The starting design is a nanobody (VHH) of 121 residues, modelled against a response regulator from a Gammaproteobacteria bacterium. It lies across a surface of strands, helices and loops, touching it with all three CDRs. Every structure and binding outcome here is computed rather than measured.

Target sequence: MTVAAGDTKSVLIVDDDASLRQMLCWAFEDKGYYTWGAGDSASAIDAVRGLSFSFALIDYHLPDGDGLTLMQLLKSHAPRLRLVLMSGDPSTVAAALGGRNAAVTFFEKPVPVLKIDRLFLGKTQA

Starting binder: QVQLVESGGGLVQAGGSLRLSCAASGFTSSFREDHWYRQAPGKEREWVAAITGPDGDTHYADSVKGRFTISRDNAKNTVYLQMNSLKPEDTAVYYCNVRAWLSRRRPGNYWGQGTQVTVSS

Predicted starting complex, target first:
Amino acid sequence: MTVAAGDTKSVLIVDDDASLRQMLCWAFEDKGYYTWGAGDSASAIDAVRGLSFSFALIDYHLPDGDGLTLMQLLKSHAPRLRLVLMSGDPSTVAAALGGRNAAVTFFEKPVPVLKIDRLFLGKTQA
Amino acid sequence: QVQLVESGGGLVQAGGSLRLSCAASGFTSSFREDHWYRQAPGKEREWVAAITGPDGDTHYADSVKGRFTISRDNAKNTVYLQMNSLKPEDTAVYYCNVRAWLSRRRPGNYWGQGTQVTVSS
Repeated sequence: MTVAAGDTKSVLIVDDDASLRQMLCWAFEDKGYYTWGAGDSASAIDAVRGLSFSFALIDYHLPDGDGLTLMQLLKSHAPRLRLVLMSGDPSTVAAALGGRNAAVTFFEKPVPVLKIDRLFLGKTQA
Repeated sequence: QVQLVESGGGLVQAGGSLRLSCAASGFTSSFREDHWYRQAPGKEREWVAAITGPDGDTHYADSVKGRFTISRDNAKNTVYLQMNSLKPEDTAVYYCNVRAWLSRRRPGNYWGQGTQVTVSS
């Protein structure tokens, strides 16, 4: 399993639930990712400013804003970052997207780590 | 050079206490997570405790919750594991593990050589 040349297999995980966040970090580490966890939007922005990530997994509900707004901010700081939303309430995410669902990949919690890993592999060609 | 050195292991009677230290050097970034793992003879290495994320949240395995406390002294670049109410099943080699970025594009996973803890009944 390989990442394209110049890319680190790394994922930022943003969720205010510290136990879930840590469990996700471990699950992706078991798949060979380097991980960093952030508990809110501000911490996630700091991480993207300080570190180079290939991927991010972002909870829609955050204490200092919604995950969709955060995705837009992170994309402006790191245009190559591939972002996925997660939600315990997919209906709320669908409503917030307002018909733009095809532009945003999201998964219902508990997120399928194996499926997400395979998705990323499908975009990396040797 | 990245270096992790554990100390503070030894022989202790059940019900006693030990404090493990992990002196870390060569880490210049605040983007790091600190973990303790342990491995008993003939068993797989098992996670014990962690300080994770930018807020320094602490996490513990159920088997040690309420008895062990992880902490970090940033000025000394040292991570501690305070182990109280020790039981014979806590007997293991304890490993310090640091997951950190050495630079913007260089994440890493670093291990110490371990320190033996033996708890007698």

Numbering runs sequentially along each chain, not by an antibody scheme. Binder F31 in CDR1 rests against target W36, A47, G50 and L51, and binder E33 and P54 also meet W36. In CDR2, D57 forms a salt bridge with target R21 and H59 touches target A18, while framework W47 leans on target W26. In CDR3, R99 pairs with target E29, W101 lies against target S10, L51 and F53, R104 hydrogen-bonds to the target backbone at R49 and S52, and P107 sits on target T8 and Y34.

Each round is compared with the reference, the best design so far.

## Round 1: P54R

Is P54R expected to enhance or reduce affinity? It is expected to enhance it. The CDR2 proline rests against target W36 and S43. Arginine keeps the W36 contact and reaches target D46 to form a salt bridge, so its long stem and charged tip plausibly suit an aromatic ring next to an acid. Elsewhere, binder Y37 gains a hydrogen bond to target W26, while binder D57 and H59 lose their hold on target R21 and A18. P54R is carried forward.

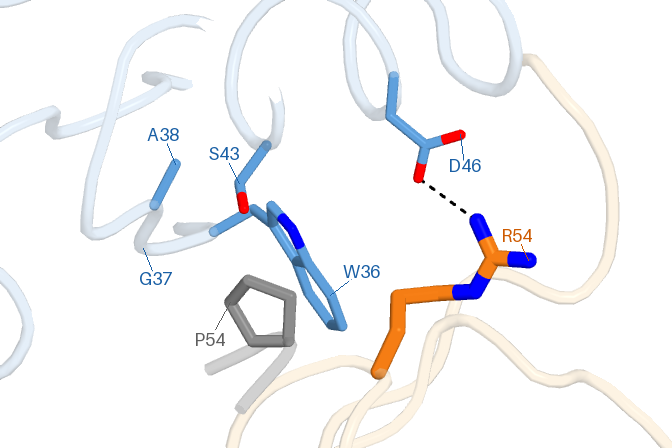
P54R is shown with the old side chain in gray, the new one in orange, and target W36, G37, A38, S43 and D46 in blue. The close-ups each come from a single predicted structure, whose polar contacts are dashed; the description keeps to bonds found in a majority of the models.

## Round 2: F31W

Would I regret ordering F31W? No, it is predicted to improve binding. Tryptophan keeps phenylalanine's contacts with target W36, A47, G50 and L51 and extends to D46. The larger ring probably covers more of this mostly nonpolar patch between strand and helix. F31W joins the reference.

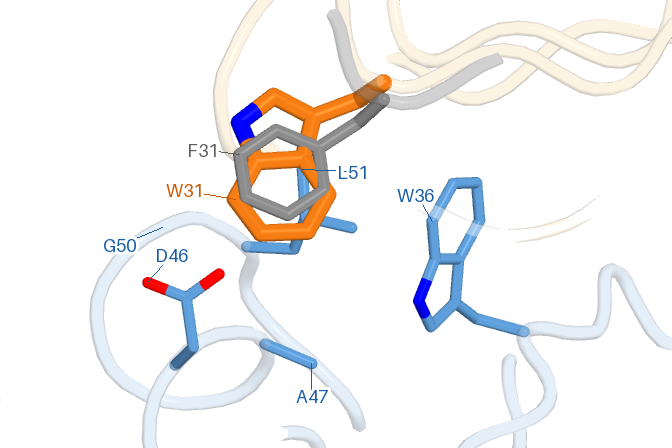
F31W is shown with target W36, D46, A47, G50 and L51.

## Round 3: G53R/R54P

What effect does G53R/R54P have on affinity? Predicted affinity falls sharply. The pair moves the arginine back one position and restores the original proline. Where glycine only grazes target W36, R53 lies against it and takes over the salt bridge to target D46, while P54 just brushes target S43.

With the same partners engaged, the contacts do not explain the loss. The loop may need glycine's backbone freedom, but the two edits are not separated here. Neither is kept.

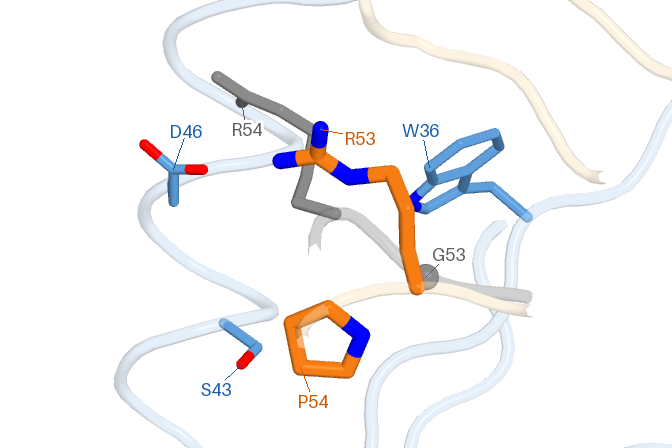
G53R/R54P is shown with target W36, S43 and D46.

## Round 4: R105V

Does the R105V variant bind more tightly or more loosely than the reference? Neither; it is predicted to bind about as well. Arginine at this CDR3 position only skims target T8 and S52, and so does valine. Its length and charge seem to contribute little, and the reference keeps R105.

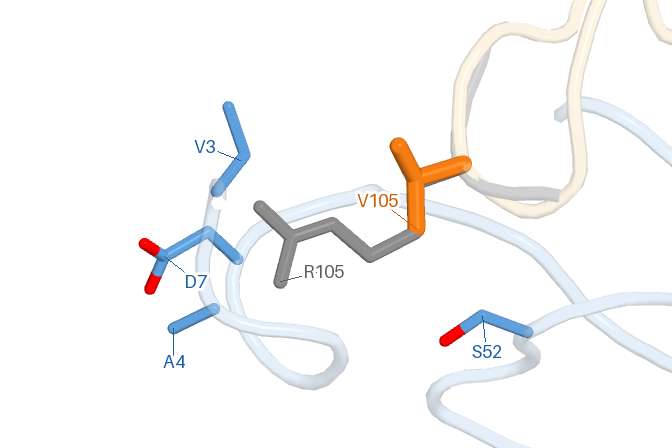
R105V is shown with target V3, A4, D7 and S52.

## Round 5: R105K

Should R105K be expected to raise or lower affinity? It is expected to do neither. Lysine preserves the charge and settles against target S52, which arginine scarcely reaches. Taken with the valine result, this suggests a tolerant position at the edge of the interface. The reference is unchanged.

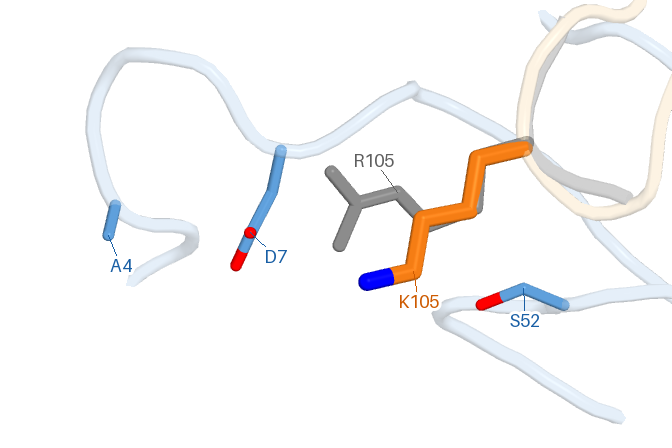
R105K is shown with target A4, D7 and S52.

## Round 6: W31N

Is W31N an edit I would regret, as far as binding goes? Probably; predicted binding gets much worse. Tryptophan spans target W36, D46, A47, G50 and L51, whereas the asparagine variant cannot be placed reliably on the target. A small polar amide presumably cannot replace the broad surface that phenylalanine offers and tryptophan enlarges. W31 stays.

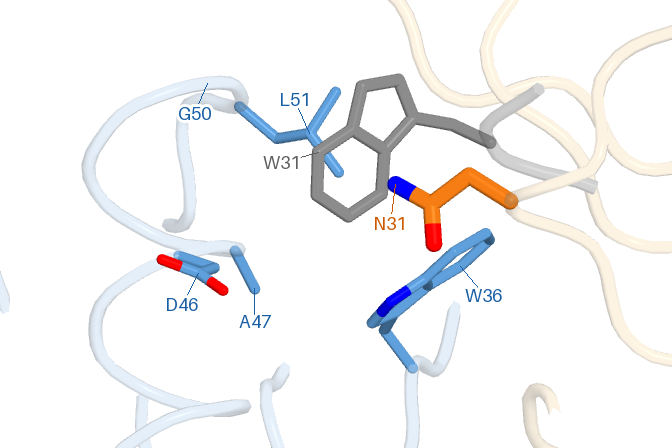
W31N is shown with target W36, D46, A47, G50 and L51.

## Round 7: P107Y

How does P107Y affect affinity for the target? Computed affinity decreases. The CDR3 proline nestles against target T8 and Y34. Tyrosine keeps Y34, gives up T8 and hydrogen-bonds to target E29, while binder W101 gains a hydrogen bond to the backbone of target T35. These new bonds apparently fail to make up for proline's fit or its restraint of the loop. The edit is dropped.

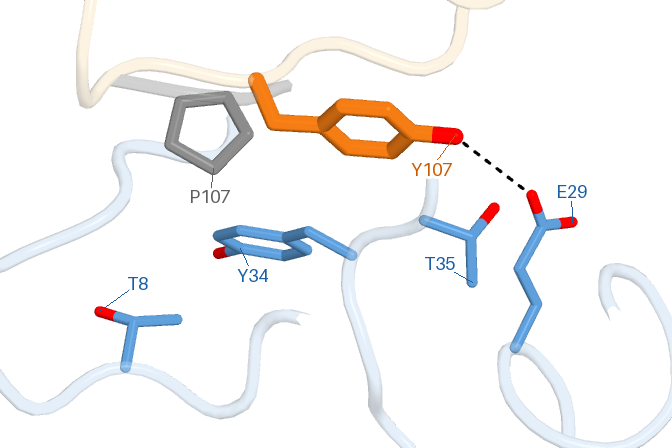
P107Y is shown with target T8, E29, Y34 and T35.

## Round 8: P107V

Could you tell me whether P107V binds more tightly or more loosely than the reference? Far more loosely, according to the prediction. Valine also keeps target Y34 and loses T8, and its backbone hydrogen-bonds to that of target V3. Binder Y110 gains a hydrogen bond to target T2 and binder H59 meets target Q22, but binder R99 no longer lies snugly against target E29.

Valine is nonpolar and close to proline in size, which suggests that the ring itself matters. P107 remains.

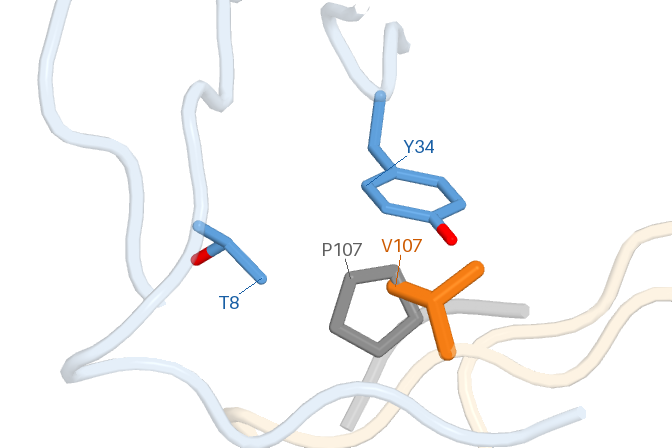
P107V is shown with target T8 and Y34.

## Round 9: T52R/R54K

Is T52R/R54K expected to strengthen or weaken binding? It is expected to make little difference. Binder T52 only brushes target Q22, whereas R52 rests on target W36 and hydrogen-bonds to the backbone of target G37. K54 retains arginine's contact with W36 and its salt bridge to target D46. Lysine thus seems able to fill the same role, although a gain from one edit could mask a loss from the other. Neither is carried forward.

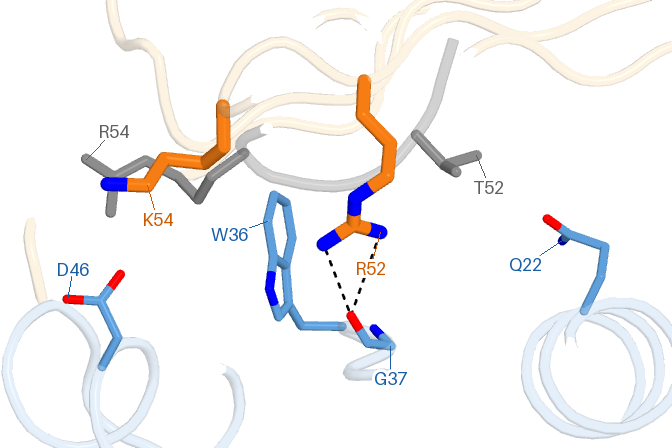
T52R/R54K is shown with target Q22, W36, G37 and D46.

## Round 10: W101N/P107E

Would I be sorry to have ordered W101N/P107E? Probably; modelled binding is far weaker. In the reference, W101 spreads across target Y34, T35, W36, L51 and F53, and P107 meets target T8 and Y34. The variant has no dependable modelled position on the target. Removing a large ring from a nonpolar patch is plausibly costly, but other replacements of P107 hurt on their own, so W101N cannot be assigned the blame. Both edits are discarded.

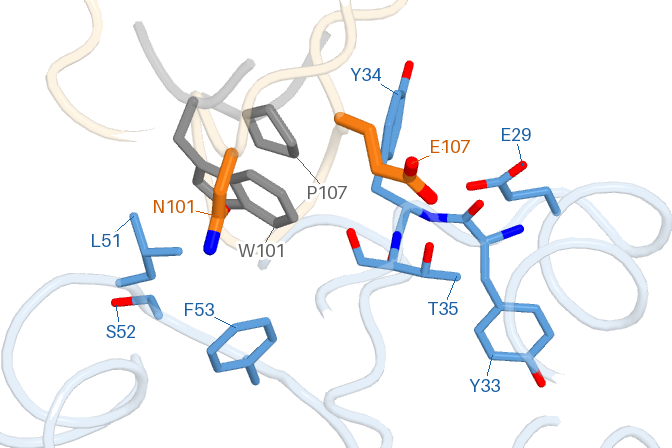
W101N/P107E, overlaid on the reference pose, is shown with target E29, Y33, Y34, T35, L51, S52 and F53.

## Round 11: P107I

What does P107I do to affinity? Predicted affinity drops steeply. Proline's seat on target T8 and Y34 gives way to an arrangement too uncertain to read contacts from. As with valine, a branched hydrocarbon seems a poor substitute for a ring that constrains the backbone. The reference stands.

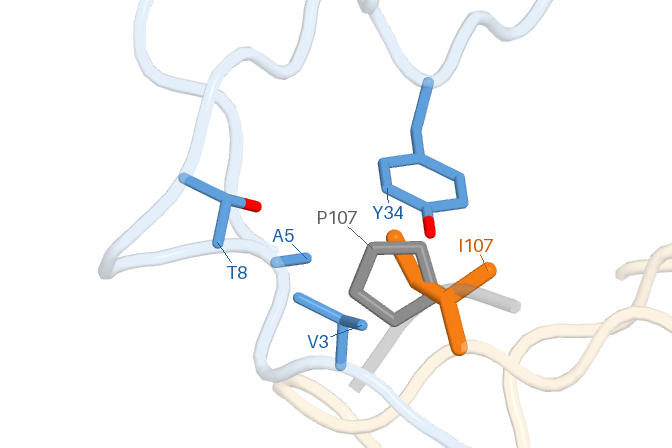
P107I is shown with target V3, A5, T8 and Y34.

## Round 12: P107R

Does P107R hold the target more tightly or more loosely than the reference does? It is predicted to hold it much more loosely. Arginine still touches target Y34 but loses T8, and it forms no salt bridge with nearby target E29. Aromatic, aliphatic and charged replacements all fare worse, which again points to proline's particular shape. The edit is not kept.

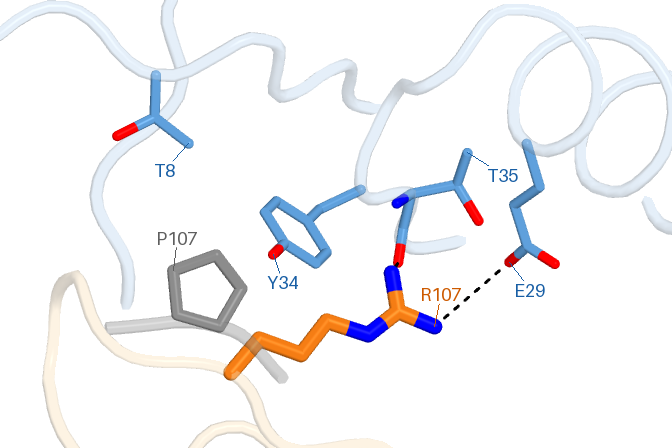
P107R is shown with target T8, E29, Y34 and T35.

## Round 13: R105K/P107N

Is R105K/P107N expected to enhance or reduce affinity? It is expected to reduce it greatly. In the reference, R105 skims target T8 and S52 while P107 sits against target T8 and Y34; for the variant, no trustworthy complex emerges. Because R105K alone is about neutral, P107N is the likelier cause. The pair is set aside.

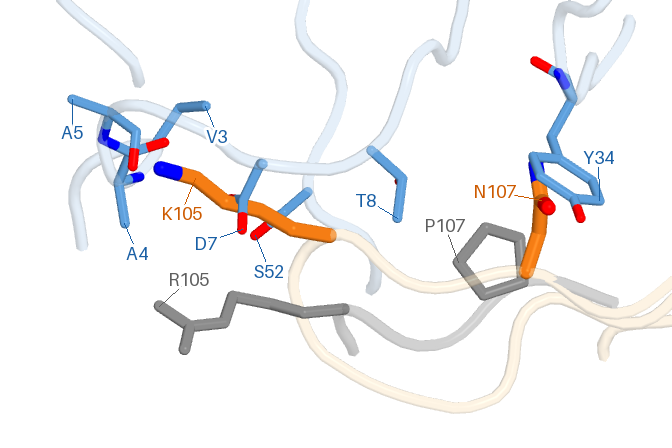
R105K/P107N, overlaid on the reference pose, is shown with target V3, A4, A5, D7, T8, Y34 and S52.

## Round 14: T52N/H59Q

Is T52N/H59Q something I would regret ordering? No, predicted binding improves. The old CDR2 residues make only glancing contact, T52 with target Q22 and H59 with target A18. Now N52 leans on target W36, and Q59 fits against A18 and hydrogen-bonds to Q22. Binder W47 also comes to rest on Q22.

Neutral amides can both donate and accept hydrogen bonds, which may suit this partly polar edge. Neither edit is tested alone, so the credit belongs to the pair, and both enter the reference.

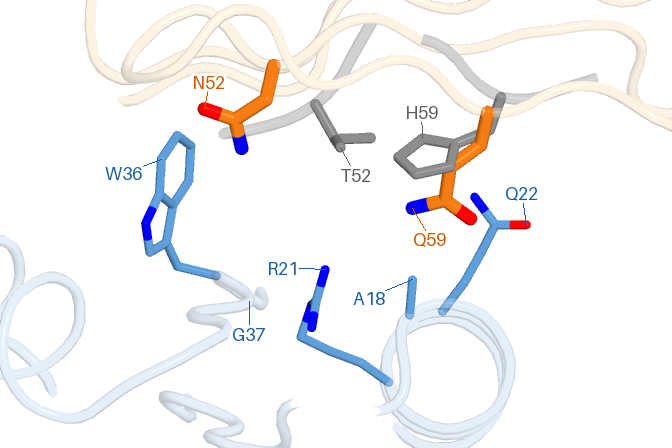
T52N/H59Q is shown with target A18, R21, Q22, W36 and G37.

## Round 15: R99E/G108V

What is the effect of R99E/G108V on affinity? Computed affinity decreases. The salt bridge from R99 to target E29 is replaced by two negative charges close together. G108 only grazes target Y34, and V108 finds no lasting contact. Binder D57 regains its salt bridge with target R21, and binder R104 trades a hydrogen bond to the target backbone at V48 for bonds at G50 and L51. Meanwhile, binder W47 and W101 lose touch with target Q22 and F53, respectively.

Charge repulsion is a plausible cause, though losing the glycine beside P107 could also strain the loop. Neither edit is kept.

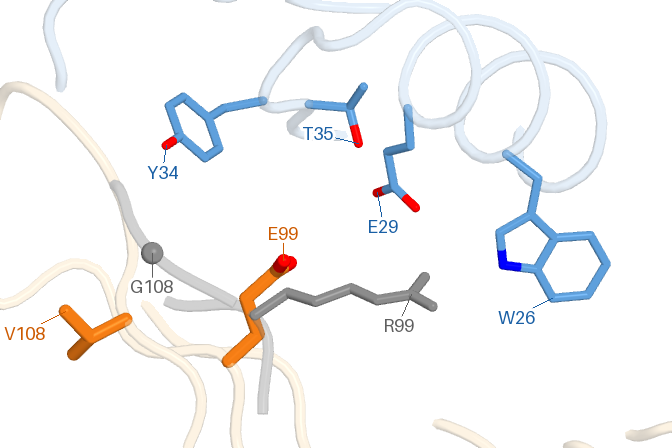
R99E/G108V is shown with target W26, E29, Y34 and T35.

## What this target wants

The best design overall carries F31W/T52N/P54R/H59Q. It is predicted to bind far better than the starting design, and its interface is modelled with confidence.

Final binder: QVQLVESGGGLVQAGGSLRLSCAASGFTSSWREDHWYRQAPGKEREWVAAINGRDGDTQYADSVKGRFTISRDNAKNTVYLQMNSLKPEDTAVYYCNVRAWLSRRRPGNYWGQGTQVTVSS

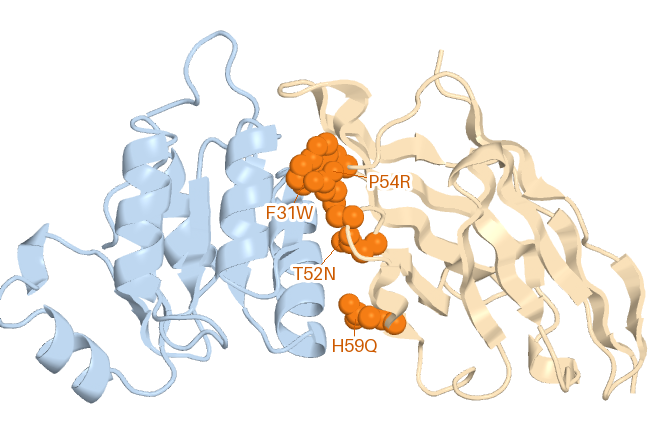
The whole final complex is shown with the target in pale blue, the binder in pale orange, and side chains that differ from the start as orange spheres.

The predictions favor large aromatic side chains over the nonpolar surface around target W36 and L51. Tryptophan is the best residue tried at binder position 31, and binder W101 covers the adjoining strand, although its contribution is not isolated. Around this core, they favor positive charges facing the target's acids: arginine, or possibly lysine, at binder position 54 for target D46, and binder R99 for target E29.

In CDR2, the preferred combination is N52 against target W36 with Q59 against target A18 and Q22, supported by framework W47. In CDR3, R104 hydrogen-bonds to the target backbone, and proline at 107, against target T8 and Y34, is favored over every alternative tried. Binder position 105 accepts valine or lysine without predicted benefit.

The predictions argue against replacing P107, putting a small polar residue at 31, or shifting the arginine from 54 to 53 with proline in its place. Less certainly, since the evidence comes from paired edits, they also disfavor shrinking W101 or setting an acid opposite target E29.